# Engineering a Nanobody Against a LAGLIDADG Homing Endonuclease

The target is a LAGLIDADG homing endonuclease from Bacillota.

Target sequence: MYNYNSPNLNRFINRYHYAMPYLYPTTASPNCYRNNRYTTRVKSFSKDEAAAIAVLLGIDFNKSKFDLDEFWMGVNTELEHGKISSQTNVTGDDPIITGKIALAHLNEFPDYYKRLKVLEDEAKAYWNK

Starting nanobody, numbered sequentially rather than by an antibody scheme: QVQLVESGGGLVQAGGSLRLSCVVSGSISSNYVMGWYRQAPGKQRELVAAINSRDITYYVDSVKGRFTISKDNAKKTVYLQMNSLKPEDTADYFCNLASIASIFSSVWGQGTQVTVSS

The two are predicted to dock like this:
């Protein structure tokens, strides 16, 4: 059970004792994940971080139908979707799991996240003004 | 544990070339990414190039066509061949290693300075 209002989003972090600075610079100190802390949750992935995730997953942008900007948008969209509720955050904000979800969507349609942005903006206007 | 040692930095005139080396000591998993990052004075560290265990590469736009990342698995070494160097390439260059098993705690080298004079 996660307390969504708690600054302790870090408790899902116990599954991933290692903070996200390991592939690339983050807005926080690298290596805070290990036997240590996860006090610096990444609020978003930088473009460099998205590139490192993509390369680790084996994405070759020279052969792909989507580019780094699309993948960067994708990983941040999926990160934000996970943060809506701890009850439904199945990735735990793990960058590789998040990256795999984004990759799966982009393999369906290379402009998936541009289309999703339109859908979500229209829905937000209807439901939340 | 795993350690990274960079070498090959130095002073070079614009238009010149340098080859950086990053030697890995210790065990490397079978699924990894290694990258070269650079940090100029007063700027944030930025990715320059990356290569994974299956030779998939990435380059930032500012170095495409000038820099080449490569590796030698037998020597456990990753290289950055830097051609057509520009003063804007002046920075400390750092090697980074990450893997699925250590995805939250990547390893950094100590860096090697590259200075490109005009």
């Amino acid at each position: 059970m996660y307390n969504y209002n708690s600054p302790n989003l870090n408790r899902f972090i116990n599954r991933y004792h290692y903070a996200m600075p390991y592939l690339y610079p983050t807005t926080a100190s690298p290596n805070c994940y290990r036997n240590n802390r996860y006090t610096t949750r990444v609020k978003s992935f930088s473009k460099d971080e998205a590139a490192a995730i993509a390369v680790l997953l084996g994405i070759d942008f020279n052969k792909s139908k989507f580019d780094l900007d699309e993948f960067w948008m994708g990983v941040n969209t999926e990160l934000e979707h996970g943060k809506i509720s701890s009850q439904t955050n199945v990735t735990g904000d793990d960058p590789i799991i998040t990256g795999k979800i984004a990759l799966a969507h982009l393999n369906e349609f290379p402009d998936y996240y541009k289309r999703l942005k339109v859908l979500e903006d229209e829905a937000k206007a209807y439901w939340n003004k | 544990q795993v350690q990274l040692v960079e070498s090959g930095g130095g002073l070079v005139q614009a238009g010149g070339s340098l080859r950086l080396s990053c030697v890995v000591s210790g065990s490397i998993s079978s699924n990894y990414v290694m990258g070269w990052y650079r940090q100029a004075p007063g700027k944030q560290r930025e990715l320059v190039a990356a290569i994974n265990s299956r030779d998939i590469t990435y380059y930032v736009d500012s170095v495409k066509g000038r820099f080449t990342i490569s590796k030698d698995n037998a020597k456990k070494t990753v290289y950055l061949q830097m051609n057509s160097l520009k003063p804007e390439d002046t920075a400390d260059y750092f090697c980074n290693l990450a893997s699925i098993a250590s995805i939250f705690s990547s390893v950094w080298g100590q860096g090697t300075q590259v200075t490109v004079s005009s």

All structures and binding changes here are computed predictions, not measurements.

## The CDR3 and CDR2 contact surfaces

The p.Ile103Arg variant's predicted affinity sinks far below that of its parent, the starting nanobody. In CDR3, Ile103 rests against target Leu56, Pro95 and Ile96; with arginine, no reliable binding pose emerges. This nonpolar patch probably cannot compensate for burying a charge.

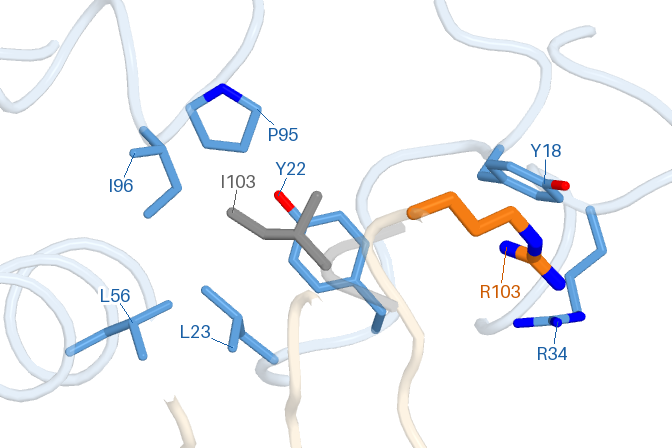
Substitution p.Ile103Arg on the parent's pose, with the old side chain gray, the new one orange, and target residues including Leu56, Pro95 and Ile96 blue. Here and below, any dashes link polar atoms that lie close in one sampled model; some don't hold up in repeat predictions, and the text doesn't count them.

The p.Ala50Pro variant is expected to leave the nanobody less able to bind. Either residue at this CDR2 position touches target Val55, but the pose shifts and binder Tyr58 loses its own Val55 contact. Proline's constrained backbone may distort the supporting strand.

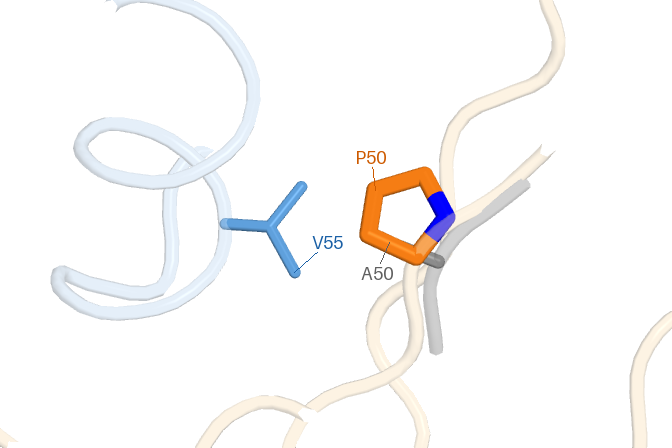
Substitution p.Ala50Pro beside target Val55.

Under p.Ile56Gln, predicted affinity goes down sharply. CDR2 Ile56 lies against target loop residues Gly58 and Asp60, whereas the variant cannot be placed with confidence. A flexible, polar side chain may cover this loop less well than a branched, nonpolar one.

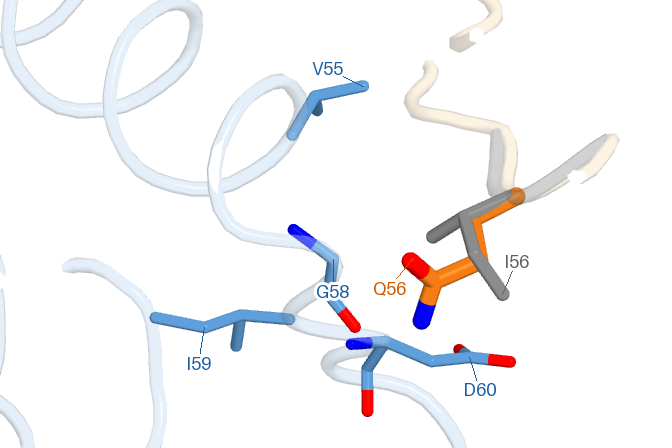
Substitution p.Ile56Gln on the parent's pose, near target Gly58, Ile59 and Asp60.

## The flanks of CDR3

The p.Ala98Ser variant's modelled affinity falls far below the parent's. Binder Ala98 has no stable target contact, and serine only grazes target Leu56 in a shifted pose. These contacts do not explain so large a loss.

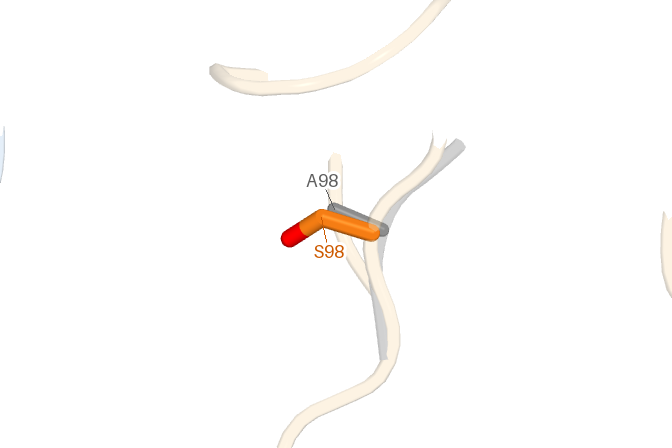
Substitution p.Ala98Ser, with no target residue close enough to draw.

The p.Ser106Gln variant is predicted to bind much less well. Neither residue holds a contact with the target, yet the nanobody adopts a different pose. An indirect effect on CDR3 shape is possible.

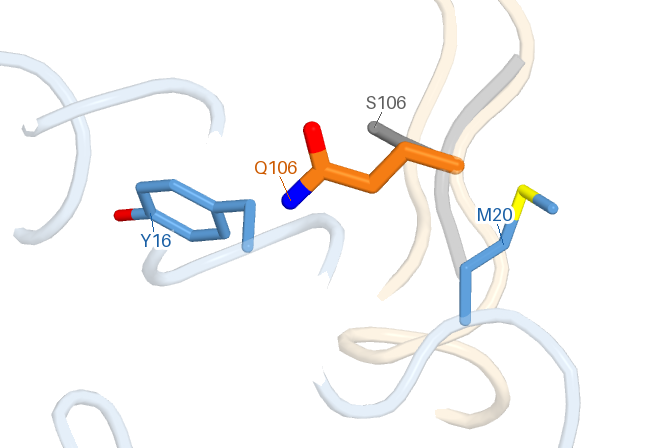
Substitution p.Ser106Gln in the variant's pose, near target Tyr16 and Met20.

## The aromatic contacts and their neighbours

Under p.Asn96Asp + p.Ile103Glu + p.Phe104Leu, computed affinity drops steeply. In the parent's CDR3, Asn96 has no lasting target contact, Ile103 covers the nonpolar patch, and Phe104 meets target Asp94 and Pro95. The variant has no dependable pose. A charge at binder position 103 is again suspect, although its effect is not isolated.

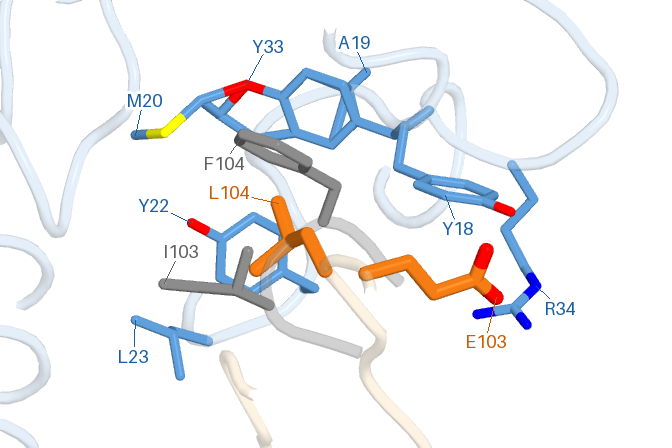
Substitutions p.Ile103Glu + p.Phe104Leu on the parent's pose, with target Tyr18, Tyr22, Leu23 and Arg34.

The p.Tyr58Trp + p.Leu97Pro + p.Ser106Asn variant's predicted affinity lies far below the parent's. CDR2 Tyr58 normally fits against target Ala51, Val55, Phe61 and Leu68, while binder Leu97 and Ser106 make no persistent contact. No convincing complex forms. Tryptophan may be too bulky, or the other substitutions may reshape CDR3.

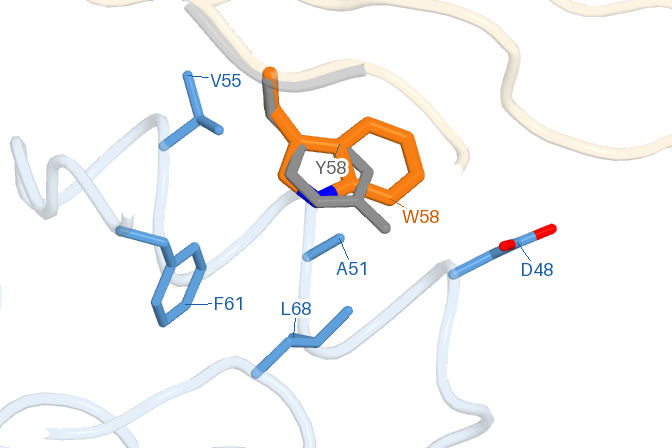
Substitution p.Tyr58Trp on the parent's pose, among target Ala51, Val55, Phe61 and Leu68.

## The rim of the nonpolar patch

The p.Ile100Glu variant is expected to leave the nanobody better able to bind. CDR3 Ile100 touches target Leu56. In a shifted pose, glutamate keeps that contact, reaches target Ile96 and forms a salt bridge with target Lys100. Its methylene groups appear to suit the nonpolar surface while its carboxylate finds an opposite charge nearby. This variant becomes the parent.

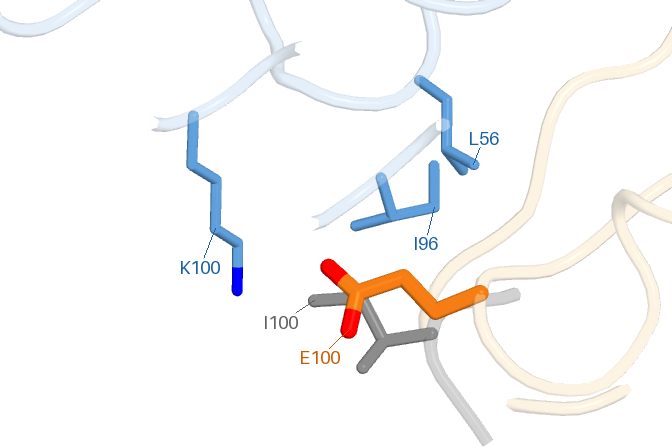
Substitution p.Ile100Glu with target Leu56, Ile96 and Lys100.

Under p.Ala98Gln + p.Glu100Ile + p.Ser105Gly, modelled affinity goes down a long way. The restored isoleucine contacts target Leu56 and Ile96 but cannot form the salt bridge. Binder residue 98 trades a faint contact with target Leu56 for one with Ala52, and residue 105 remains unengaged. The pose shifts, bringing binder Tyr58 against target Phe61. Losing glutamate plausibly contributes, but so may replacing Ala98, which is costly even with serine.

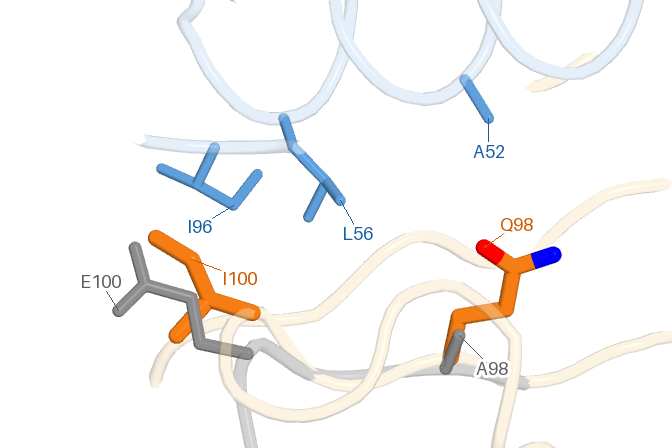
Substitutions p.Ala98Gln + p.Glu100Ile near target Ala52, Leu56 and Ile96.

## The CDR2 turn and the far side of CDR3

The p.Ile56Val variant's predicted affinity stays about level with the parent's. Despite a shift in pose, valine preserves the contacts with target Gly58 and Asp60. Set beside the glutamine result, this suggests that branched, nonpolar character matters more here than exact length. The parent keeps Ile56.

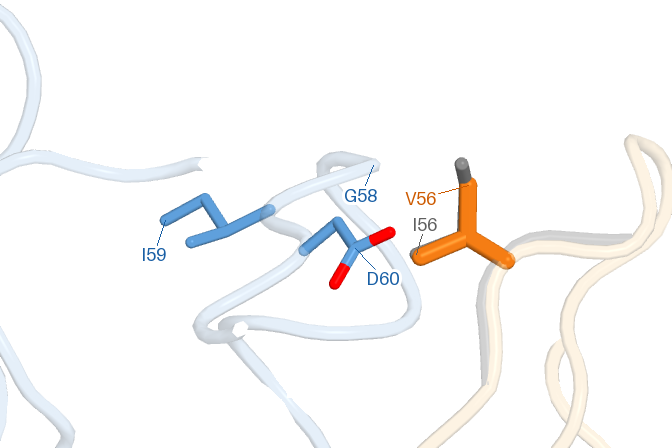
Substitution p.Ile56Val against target Gly58, Ile59 and Asp60.

The p.Asp55Gly + p.Phe104Leu + p.Ser106Gly variant is predicted to make the nanobody a better binder. Where Phe104 meets target Asp94 and Pro95, leucine nestles among target Phe45, Glu49, Ile53 and Pro95. Binder Tyr58 also gains contact with target Phe61. Binder positions 55 and 106 have no steady contact before or after, though glycines may help the loops settle. No substitution can take sole credit, and all three pass into the new parent.

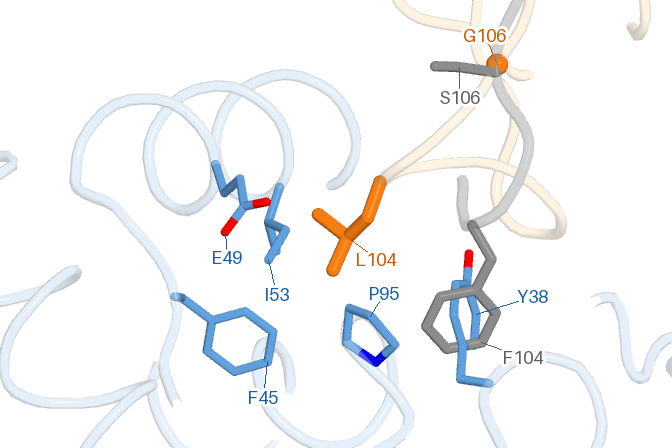
Substitutions p.Phe104Leu + p.Ser106Gly with target Phe45, Glu49, Ile53 and Pro95.

## Around the target's Val55 and Tyr38

Under p.Ile51Met + p.Tyr58Asn + p.Ser102Tyr, computed affinity falls sharply. In the parent, Ile51 only brushes target Val55, and Ser102 skims target Arg15 and Tyr38. The variant yields no trustworthy pose. Losing the broad packing surface of binder Tyr58 is a likely cause, though the accompanying changes may matter too.

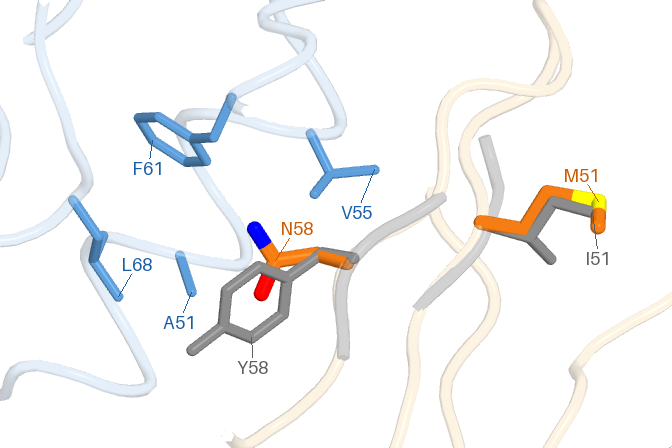
Substitutions p.Ile51Met + p.Tyr58Asn on the parent's pose, with target Ala51, Val55, Phe61 and Leu68.

The p.Glu100Ile + p.Ala101Leu + p.Leu104Phe variant's predicted affinity sinks far below the parent's. In this parent, Glu100 touches target Leu56 and Ile96 without the earlier salt bridge; isoleucine retains only Ile96 as the pose shifts. Binder Ala101 makes a backbone hydrogen bond to target Tyr38, which leucine loses. Phe104 keeps the same target partners as Leu104, so the contacts point toward binder positions 100 and 101 without separating them.

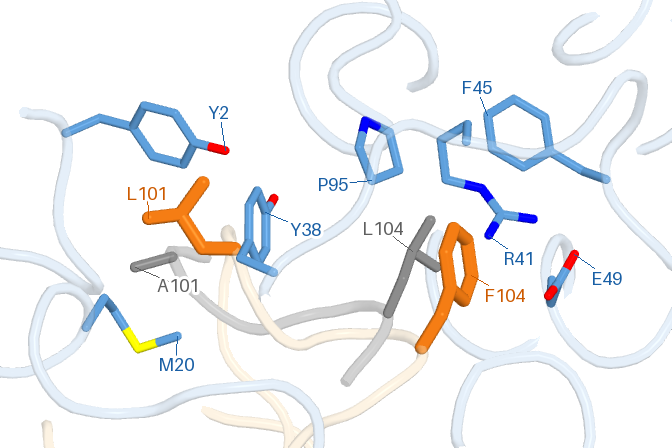
Substitutions p.Ala101Leu + p.Leu104Phe near target Tyr38, Phe45, Glu49 and Pro95.

The p.Asn52Glu variant is expected to leave the nanobody far less able to bind. CDR2 Asn52 sits against target Val55 and hydrogen-bonds to its backbone, whereas glutamate gives no reliable pose. The longer, charged side chain lacks an amide donor and probably cannot reproduce that bond.

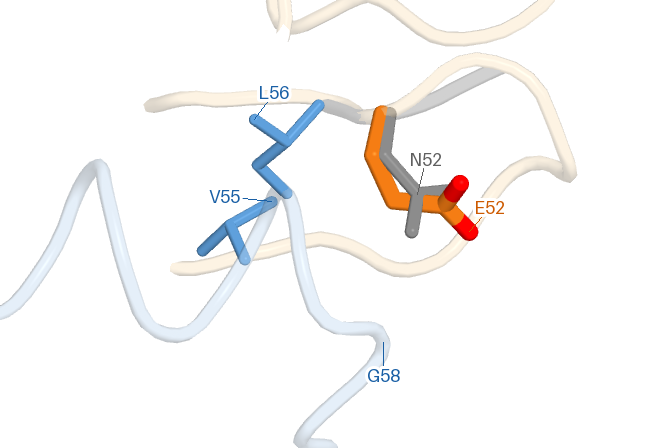
Substitution p.Asn52Glu on the parent's pose, beside target Val55, Leu56 and Gly58.

## The CDR3 base and the CDR2 hairpin

Under p.Val107Phe, predicted affinity holds roughly steady. The pose shifts, but neither side chain consistently reaches the target, which may explain why the added bulk is tolerated. The parent retains Val107.

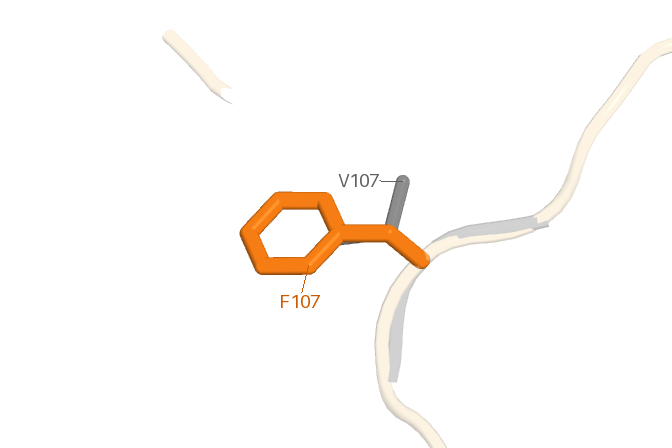
Substitution p.Val107Phe, with no target residue near enough to show.

The p.Ile51Arg + p.Asn52Asp + p.Tyr58Ile variant's modelled affinity drops far below the parent's. All three original residues touch target Val55, Ile51 only lightly, and the variant cannot be positioned reliably. Removing the Asn52 amide and the Tyr58 ring while adding charges probably disrupts this surface, but the individual costs are unknown.

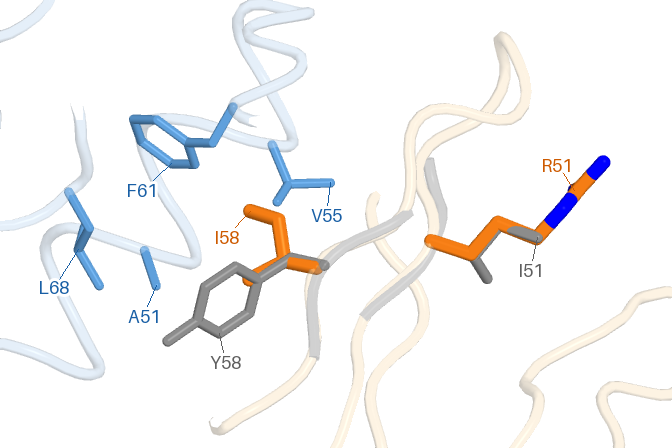
Substitutions p.Ile51Arg + p.Tyr58Ile on the parent's pose, near target Ala51, Val55, Phe61 and Leu68.

The p.Gly55Asp + p.Ile56Val + p.Ser105Asn variant is predicted to bind about as well as the parent. Binder residue 55 stays unengaged, Val56 keeps target Gly58 and Asp60, and Asn105 newly grazes target Asn36. A shift in pose separates binder Tyr58 from target Phe61 and binder Leu104 from target Ile53. Neither those contacts nor binder Gly55 seems essential here. The parent is unchanged.

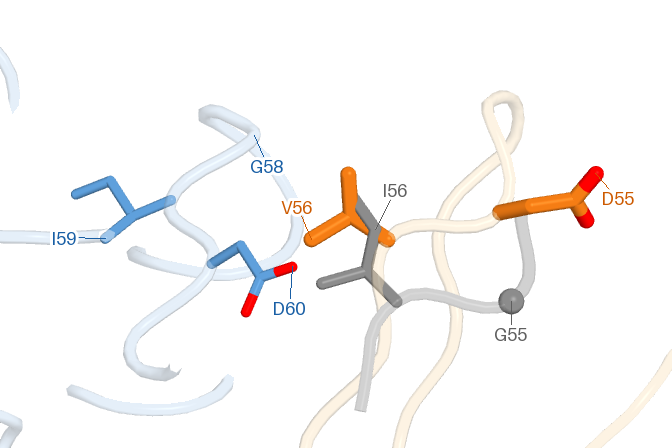
Substitutions p.Gly55Asp + p.Ile56Val beside target Gly58, Ile59 and Asp60.

## The whole interface

The best design carries p.Asp55Gly + p.Ile100Glu + p.Phe104Leu + p.Ser106Gly. It is predicted to bind far better than the starting nanobody, through a confidently modelled interface.

Final sequence: QVQLVESGGGLVQAGGSLRLSCVVSGSISSNYVMGWYRQAPGKQRELVAAINSRGITYYVDSVKGRFTISKDNAKKTVYLQMNSLKPEDTADYFCNLASEASILSGVWGQGTQVTVSS

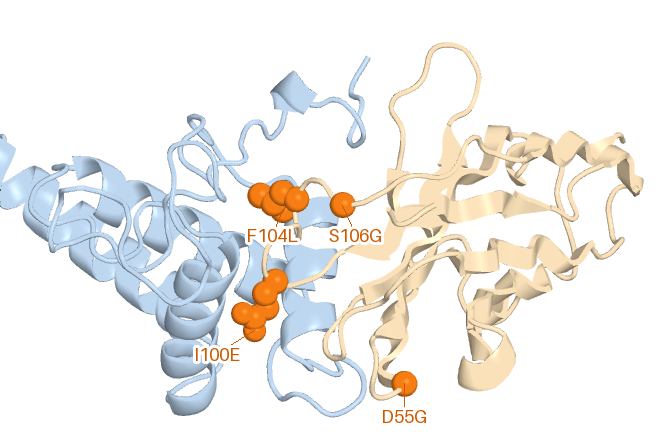
The final complex, with the target pale blue, the binder pale orange and side chains that differ from the start as orange spheres.

The predictions favor a binder that covers the target's nonpolar surface around Val55, Leu56, Pro95 and Ile96. In CDR2, they favor a small Ala50, the Asn52 amide for bonding to the target backbone, isoleucine or valine at 56, and tyrosine at 58, although Tyr58 is replaced only alongside other residues. Binder Val33 against target Val55 and Leu56, and framework Leu47 with its backbone hydrogen bond to target Asp48, add contacts that no variant tests.

In CDR3, the favored arrangement is alanine at 98, glutamate at 100 on the rim of the patch, Ala101 bonded through its backbone to target Tyr38, and nonpolar Ile103. Leucine at 104 is favored in company with glycines at 55 and 106. The predictions argue against a charge at binder position 52 or 103, proline at 50, glutamine at 56 or 106, and serine at 98. Even a position with little direct contact cannot be assumed free to change.